# Designing a minibinder against the RNase E inhibitor RraB from *Pseudomonas*

Target, RraB: MKFPNDENGDVLRRMQESGFDFSKEYVFDYYHIFDSESTAQQFATMLQKHRIHAEVQPNKDSKWDVVVKIMHLPTHNEITEWEIDLEAGAKKFGGLKDGWGVMQE

Starting binder: MRELWVAAVDPGPPPEDVEEILRPYVPDVDVEEGREILRRAFPEGRVPTLEEAAEAFRRAGFRPSAILARFSERYRSIFEILIVVRDVEGR

Here is the predicted structure of the unmutated complex.
């Protein structure tokens, strides 16, 4: 399986080397950082109106994480498109993207 | 109870941040026992592979449960964290 030579491609290649099963859907977590709880909650509330699951959490840097949870296949296109779309939404409330994660059980 | 180590990152997240990183996935994680197990198994401070870490945890009475793969701008790294659980049939 070949991945593009970008940051997302690098993560996917590492996952492939570790034996990740690319044939299944997983819940992907897309991370966003906000300076305040109120703007983080505004972003999360907007997502929830569109039936997108999001969790707001304080972090150790005295800022706020919004973790957006999307179930999809582990493809470079899905990850990159969600990352771009969510970043655009977060920016409306002053948020910055902070990458993504996925757990294989 | 789950035990953790950070593998395959350079630089990885600070050890004190591992609990925060895992909180969305495993709210009651305990990282200290995992660090000690790995420290004893790899005393030169070498970062083990996921397979090597899994074997060390298995010998200590744990079984692999999950692998978190993460990219983070804040931690400026790509990393994988092995999550283990105490083997109820273990030892």
């Amino acid at each position: 399986m070949k991945f593009p030579n970008d940051e997302n491609g690098d993560v996917l290649r590492r996952m492939q080397e570790s034996g990740f099963d690319f044939s299944k859907e997983y819940v992907f977590d897309y991370y966003h950082i906000f300076d305040s709880e109120s703007t983080a909650q505004q972003f999360a509330t907007m997502l929830q109106k569109h039936r997108i699951h999001a969790e707001v959490q304080p972090n150790k840097d005295s800022k706020w994480d919004v973790v957006v949870k999307i179930m999809h296949l582990p493809t470079h296109n899905e990850i990159t498109e969600w990352e771009i779309d969510l970043e655009a939404g977060a920016k409306k409330f002053g948020g910055l993207k902070d990458g993504w994660g996925v757990m294989q059980e | 109870m789950r035990e953790l180590w950070v593998a395959a990152v350079d630089p990885g997240p600070p050890p004190e941040d591992v609990e925060e990183i895992l909180r969305p996935y495993v709210p009651d994680v305990d990282v200290e026992e995992g660090r000690e197990i790995l420290r004893r198994a790899f005393p030169e401070g070498r970062v083990p592979t996921l397979e090597e870490a899994a074997e060390a945890f298995r010998r200590a009475g744990f079984r692999p449960s999950a692998i978190l793969a993460r990219f983070s701008e804040r931690y400026r790294s790509i990393f994988e964290i092995l999550i283990v659980v105490r083997d109820v049939e273990g030892r």

The structures described here are models, and every reported effect on binding comes from a computed interface score, not from an experiment.

## Phenylalanine for Tyr25, aspartate for Ile83

The first design put phenylalanine in place of Tyr25, in the binder's first helix, and aspartate in place of Ile83, in its third strand. The result was a large predicted loss, and the starting binder remained the running best. Tyr25 had hydrogen-bonded to the target's Asp29 and Tyr31 and packed against Asp29 and Met103, where Ile83 also rested. The model no longer placed either new side chain reliably. A probable reason is poorer chemistry at both sites: phenylalanine has no hydroxyl for those hydrogen bonds, and a charged aspartate suits Met103 badly.

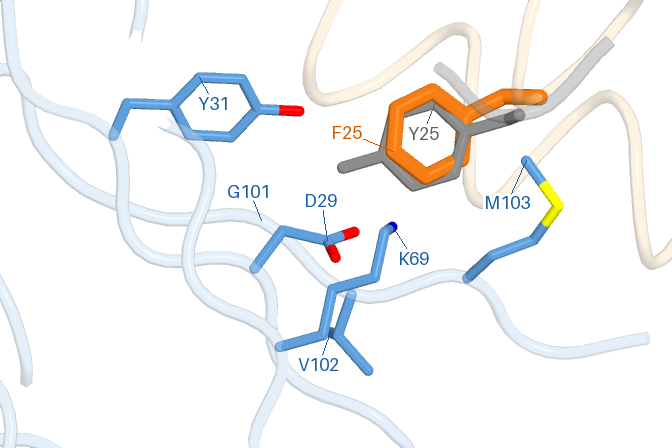
Phenylalanine in place of Tyr25, laid onto the earlier pose, with the old side chain gray, the new one orange and target residues including Asp29, Tyr31 and Met103 blue. Each close-up shows one of several predicted models, with close polar atoms joined by dashes; a bond that most other predictions lack is treated as absent in the text.

## Phenylalanine for Ala8, arginine for Tyr25, tryptophan for Leu68

This design combined phenylalanine in place of Ala8, in a loop, arginine in place of Tyr25 and tryptophan in place of Leu68, in the second strand. Computed binding went down by a large margin, so the running best did not change. Ala8 had only grazed the target's Arg14, while Leu68 had packed on Met103, close to Tyr25's own contacts. None of the three new side chains had a dependable position. Bulk may have been part of the problem, since two small or medium residues became large aromatic ones, but the replacements cannot be judged separately.

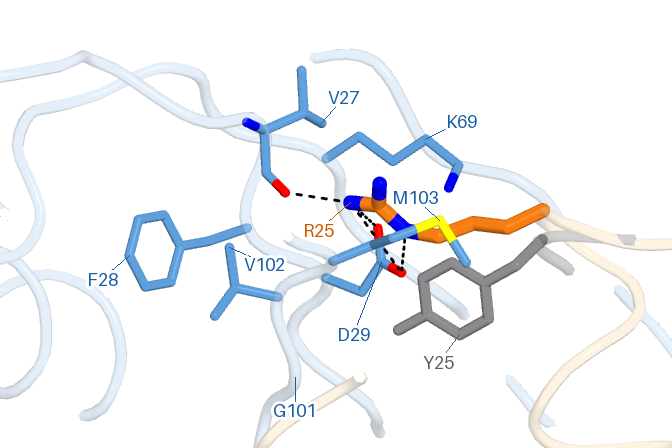
Arginine in place of Tyr25, with target residues including Asp29, Lys69 and Met103.

## Serine for Ala8, leucine for Asp17

Here serine stood in place of Ala8, and leucine in place of Asp17 in the first helix. Predicted binding was unchanged, and the running best was kept. Asp17 had formed a salt bridge with the target's Lys60; uncharged Leu17 merely brushed that lysine, and Ser8 made no lasting contact. Elsewhere, the binder's Arg70 gained a hydrogen bond to the backbone of Asp98, and its Glu73 gained a salt bridge with Lys97. These new polar contacts may have offset the one that was lost.

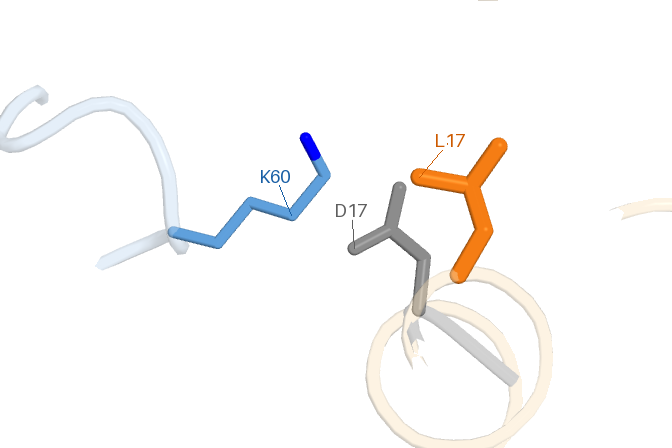
Leucine in place of Asp17, with the target's Lys60.

## Serine for Ala8, alanine for Glu20, serine for Arg70

Serine again took the place of Ala8, now with alanine in place of Glu20, in the first helix, and serine in place of Arg70, in the second strand. The design showed a plain predicted loss and was not carried forward. Glu20 had packed on the target's Lys60 and hydrogen-bonded to its backbone. Arg70 had lain against Tyr31 and paired with the negative charge of Asp98. The new side chains could not be placed with any certainty. Loss of charge is a reasonable explanation, as neither alanine nor serine can form a salt bridge, but the Glu20 and Arg70 replacements were not tested apart.

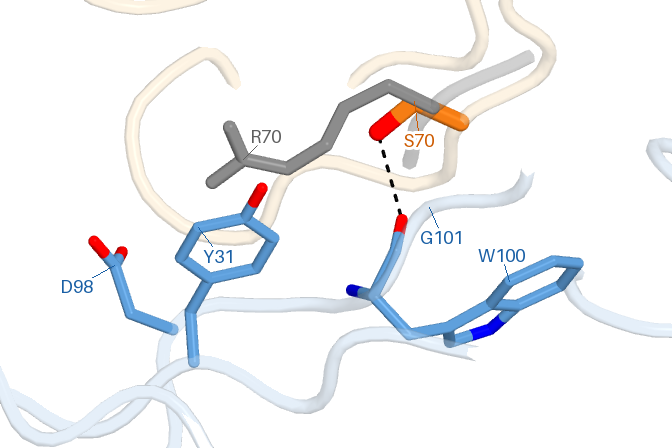
Serine in place of Arg70, with the target's Tyr31, Asp98, Trp100 and Gly101.

## Tyrosine for Ala69, glutamate for Val88

The next design carried tyrosine in place of Ala69, in the second strand, and glutamate in place of Val88, in a loop near the end of the chain. It brought a large predicted gain and became the running best. Ala69 had touched only the target's Met15, besides pairing backbone to backbone with Val102. Tyr69 kept that pairing and reached Met15, Ser18 and Phe20. Position 88 had no lasting contact before or after, so the larger aromatic surface at position 69 is the likelier source of the gain, though the two were not separated.

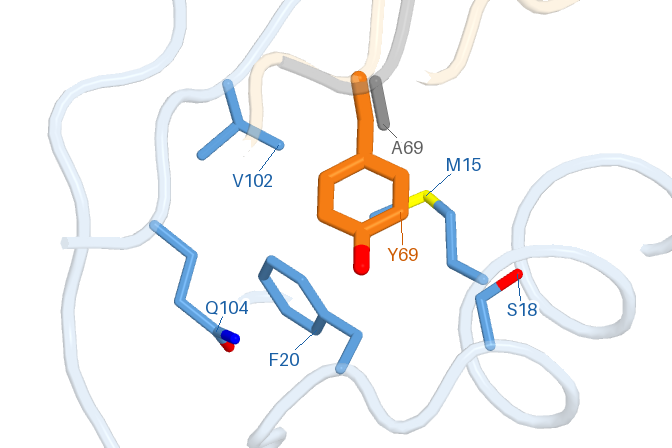
Tyrosine in place of Ala69, with target residues Met15, Ser18, Phe20, Val102 and Gln104.

## Aspartate for Glu20, valine for Ile21, alanine for Leu22, valine for Ile67

Three replacements fell in the first helix: aspartate in place of Glu20, valine in place of Ile21 and alanine in place of Leu22. The fourth, valine in place of Ile67, was in the second strand. Predicted binding was improved, and all four were carried forward. The shorter Asp20 still packed on the target's Lys60 but gave up its contact with Asn59 and the hydrogen bond to the backbone of Lys60. Positions 21 and 22 did not touch the target, and Val67 preserved the backbone pairing with Gln104. The binder's Tyr75 newly packed on Lys60. These contacts do not clearly explain the gain.

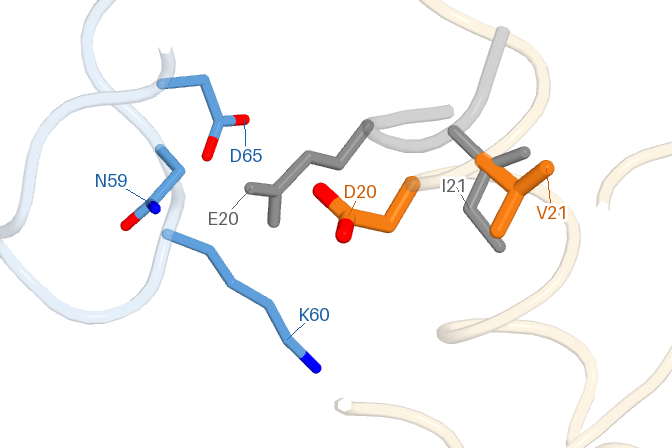
Aspartate in place of Glu20 and valine in place of Ile21, with the target's Asn59, Lys60 and Asp65.

## Leucine for Tyr25, methionine for Ala66, threonine for Leu68

This design placed leucine in place of Tyr25, methionine in place of Ala66 and threonine in place of Leu68, the last two in the second strand. It suffered a large predicted loss, leaving the running best as it was. Tyr25 had still been hydrogen-bonded to the target's Asp29 and Tyr31, Ala66 had packed on Met103 and Glu105, and Leu68 had made only light contact. No new side chain settled in a trustworthy position. Leucine cannot form tyrosine's side-chain hydrogen bonds, which may have contributed.

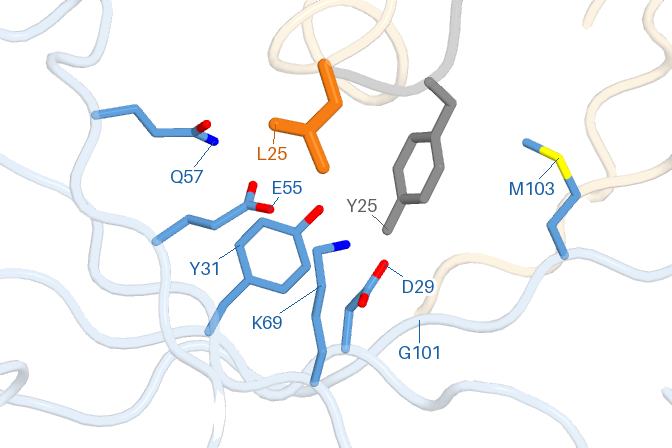
Leucine in place of Tyr25, laid onto the earlier pose, with target residues including Asp29, Tyr31 and Met103.

## Leucine for Ser65, leucine for Phe71, lysine for Arg74

Leucine came in twice, in place of Ser65 and of Phe71, both in the second strand, and lysine replaced Arg74 in the following loop. There was a plain predicted gain, and the design became the running best. Leu65 stayed at the edge of the target's Glu105. Leu71 kept Glu7, Val11 and Trp100 but not Gly99. Lys74 kept its salt bridge with Asp61 and its backbone hydrogen bond to Asp98, but not the packing on Ile33. Elsewhere, the binder's Leu50 gained contact with Ser18 and its Ile78 with Asp10, while Ser72 lost a hydrogen bond to Asp98 and Glu73 a salt bridge with Lys97. With contacts both won and lost, the cause remains open.

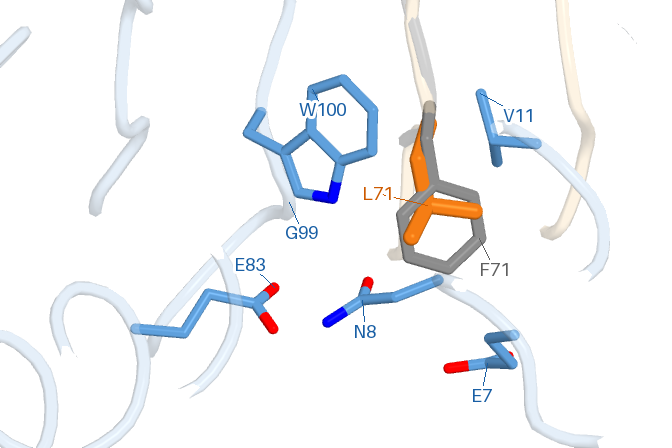
Leucine in place of Phe71, with target residues including Glu7, Val11, Gly99 and Trp100.

## Proline for Arg70, arginine for Glu73

Proline was tried in place of Arg70, and arginine in place of Glu73, in the loop after the second strand. Computed binding fell sharply, and neither replacement was kept. Arg70 had packed on the target's Tyr31 and held Asp98 through a salt bridge and a hydrogen bond to its backbone. Glu73 had sat near Glu7, a like charge, while its own backbone hydrogen-bonded to Asp98. Both new residues lacked a reliable placement. Proline's inability to supply arginine's positive charge to Asp98 may account for some of the loss.

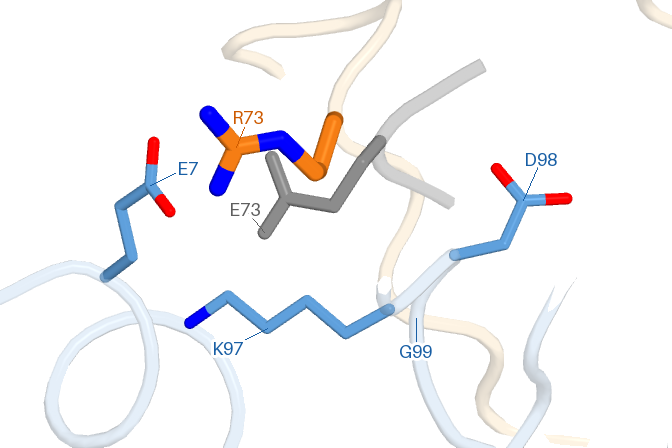
Arginine in place of Glu73, with the target's Glu7, Lys97, Asp98 and Gly99.

## Phenylalanine for Leu50, arginine for Lys74, glutamine for Tyr75

This design had phenylalanine in place of Leu50, in the third helix, with arginine in place of Lys74 and glutamine in place of Tyr75, neighbors in a loop. A large predicted loss followed, and the running best stood. Phe50 touched the target's Ser18 more weakly than Leu50 had. Arg74 held on to Asp61 and added a salt bridge with Asp98 and packing on Ile33. Position 75 stayed at the margin of Lys60. The modelled contacts do not account for so large a drop.

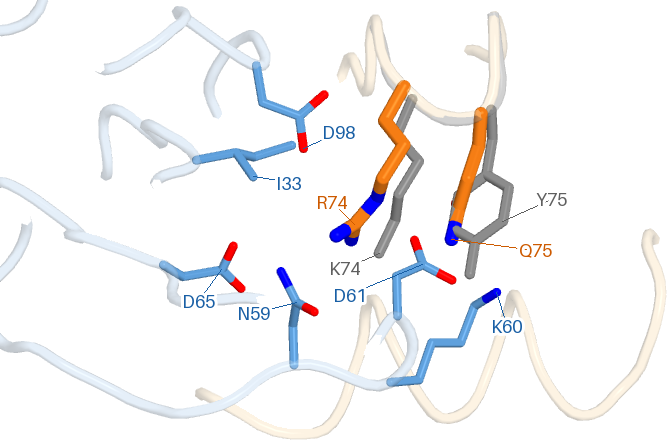
Arginine in place of Lys74 and glutamine in place of Tyr75, with target residues including Ile33, Lys60, Asp61 and Asp98.

## Valine for Ala66, glycine for Leu71, threonine for Ile83

Valine in place of Ala66, glycine in place of Leu71 and threonine in place of Ile83 were tested together, all on binder strands. Predicted binding was much reduced, and the design was set aside. Ala66 and Ile83 had both packed on the target's Met103, and Leu71 had covered Glu7, Val11 and Trp100. None of the three new residues was reliably placed. Glycine has no side chain with which to replace leucine's nonpolar contact, a likely contributor that was not isolated.

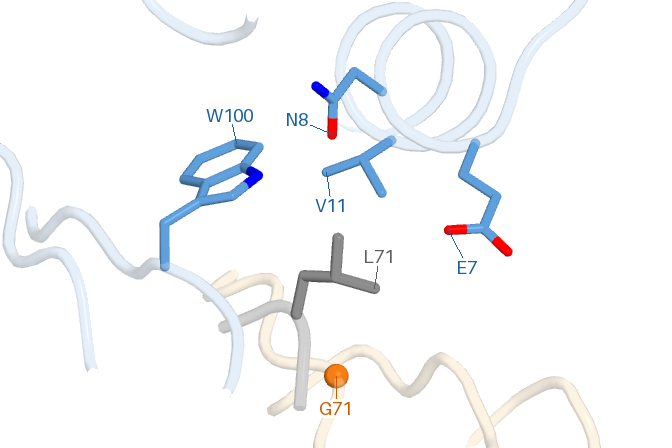
Glycine in place of Leu71, with the target's Glu7, Asn8, Val11 and Trp100.

## Tyrosine for Arg23, phenylalanine for Leu71, arginine for Glu73, aspartate for Glu80

Four replacements were combined: tyrosine in place of Arg23 in the first helix, phenylalanine in place of Leu71, arginine in place of Glu73, and aspartate in place of Glu80 in the third strand. The outcome was a large predicted loss, with no change to the running best. Phe71 matched the contacts of Leu71. Arg73 gained salt bridges with the target's Glu7 and Glu83 but came close to the like-charged Lys97. Asp80 kept the hydrogen bond to Ser18 but lost its packing and salt bridge with Arg14, perhaps because its side chain is shorter. Arg23's faint contact with Lys60 also disappeared.

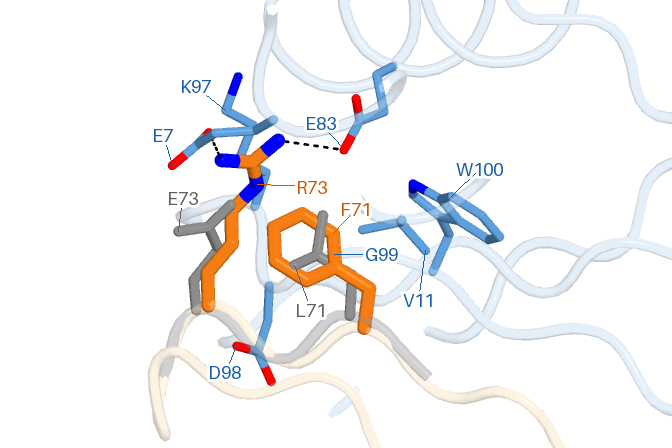
Arginine in place of Glu73 and phenylalanine in place of Leu71, with target residues including Glu7, Glu83, Lys97 and Trp100.

## Tryptophan for Pro24, asparagine for Val67, arginine for Tyr69, glutamate for Tyr75

Tryptophan in place of Pro24, asparagine in place of Val67, arginine in place of Tyr69 and glutamate in place of Tyr75 made up this design. Computed binding dropped by a large amount, and nothing was carried forward. Tyr69 had packed on the target's Met15 and Phe20, and Val67 had paired through its backbone with Gln104. Pro24 and Tyr75 had been peripheral. The model gave no firm position for any replacement. A charged arginine is probably a poor substitute for tyrosine beside Met15 and Phe20, though three other changes accompanied it.

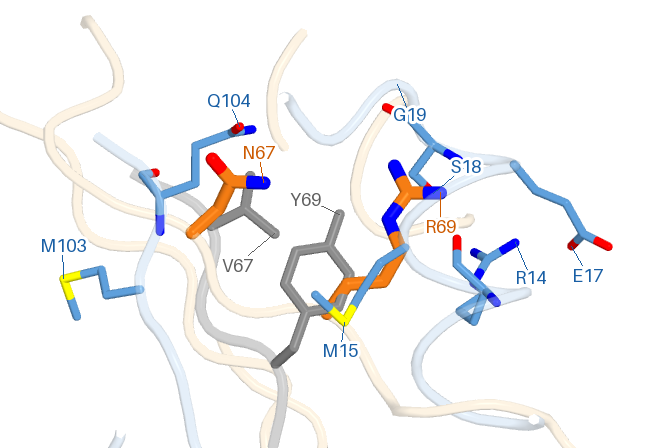
Arginine in place of Tyr69 and asparagine in place of Val67, laid onto the earlier pose, with target residues including Arg14, Met15, Ser18 and Gln104.

## Proline for Ala8, glutamate for Val47

Two loop positions changed here, with proline in place of Ala8 and glutamate in place of Val47. Predicted binding was unchanged, so the running best was retained. Neither original residue had a lasting contact with the target, and Pro8 made none either. Glu47 formed a salt bridge with Arg14, as opposite charges allow, yet the prediction did not improve. An added salt bridge may be worth little at an exposed edge.

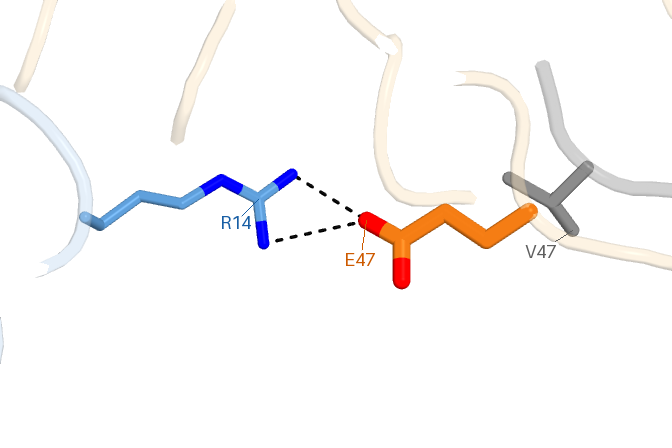
Glutamate in place of Val47, with the target's Arg14.

## Alanine for Pro13, arginine for Lys74

Alanine in place of Pro13 and arginine in place of Lys74, both in loops, formed the next design. It was predicted to bind about as well as the running best, which was kept. Position 13 had no lasting contact in either form. Arg74 exchanged the salt bridge with the target's Asp61 for ones with Asp65 and Asp98, packed on Ile33 and kept its backbone hydrogen bond to Asp98. Either positive side chain apparently suits this acidic patch.

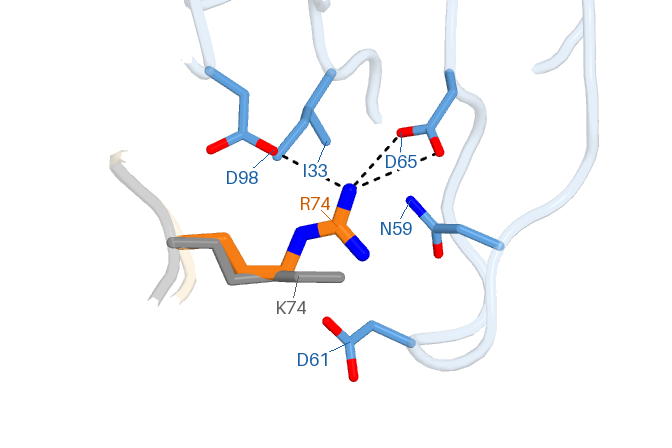
Arginine in place of Lys74, with the target's Ile33, Asn59, Asp61, Asp65 and Asp98.

## Isoleucine for Leu50, lysine for Glu73, leucine for Lys74, arginine for Glu80

This design carried isoleucine in place of Leu50, lysine in place of Glu73, leucine in place of Lys74 and arginine in place of Glu80. It gave a large predicted loss and left the running best in place. Ile50 had weaker contact with the target's Ser18. Lys73 came near the like-charged Lys97, and Leu74 exchanged the salt bridge with Asp61 for packing on Ile33 and Lys60. Arg80 kept a hydrogen bond to Ser18 but lost the salt bridge with Arg14. Charge is the likeliest common thread, as three positions lost a favorable charge or gained an unfavorable one.

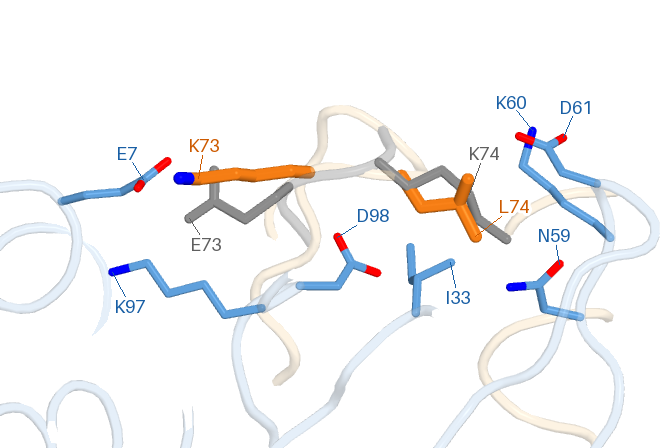
Leucine in place of Lys74 and lysine in place of Glu73, with target residues including Glu7, Ile33, Asp61, Lys97 and Asp98.

## The overall best design

The best design was the one that introduced Leu65, Leu71 and Lys74, on top of the earlier Tyr69, Glu88, Asp20, Val21, Ala22 and Val67. Against the starting binder, it showed a large predicted gain.

Final binder: MRELWVAAVDPGPPPEDVEDVARPYVPDVDVEEGREILRRAFPEGRVPTLEEAAEAFRRAGFRPLAVLYRLSEKYRSIFEILIVVRDEEGR

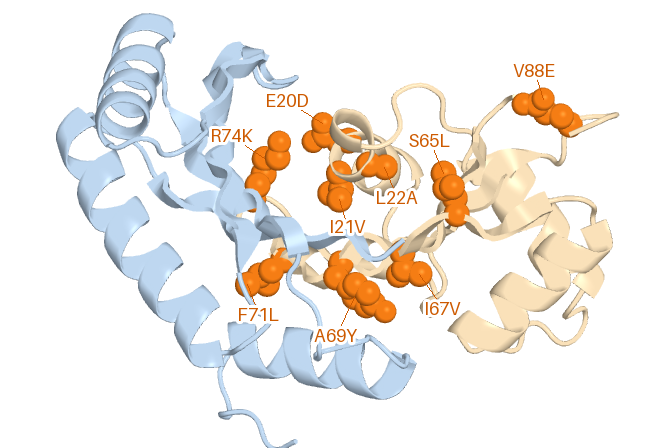
The whole final complex, with the target pale blue, the binder pale orange and the side chains that differ from the start shown as orange spheres.

## What this target wants from a binder

The predictions favor a second binder strand that pairs with the target through its backbone and presents suitable side chains. At position 69, a large aromatic tyrosine was favored beside the target's Met15 and Phe20. Position 71 favored a bulky nonpolar residue against Val11 and Trp100: leucine and phenylalanine made similar contacts, while glycine appeared only in a large loss. Arg70 matched Asp98, and designs with serine or proline there fared worse.

Around that strand, Tyr25 seems worth keeping for its contacts with Asp29, Tyr31 and Met103; phenylalanine, arginine and leucine each came with a large loss, though never alone. Ala66 and Ile83 also appear best left as they are near Met103. Glu80 suits Arg14 and Ser18, and position 74 favors lysine or arginine near the target's acidic residues. Glu73 is less intuitive: it lies near Glu7, yet every design with a positive residue there lost heavily, always alongside other changes.

Positions 8, 13, 17 and 47 tolerated the changes tried in designs with unchanged predictions, so they offer freedom but little evident gain. What the predictions advise against is removing side chains that fill the nonpolar contacts, reversing charges beside Arg14 or Asp98, and expecting every new salt bridge to help. Because most replacements were tested in groups, these are leanings, not proofs.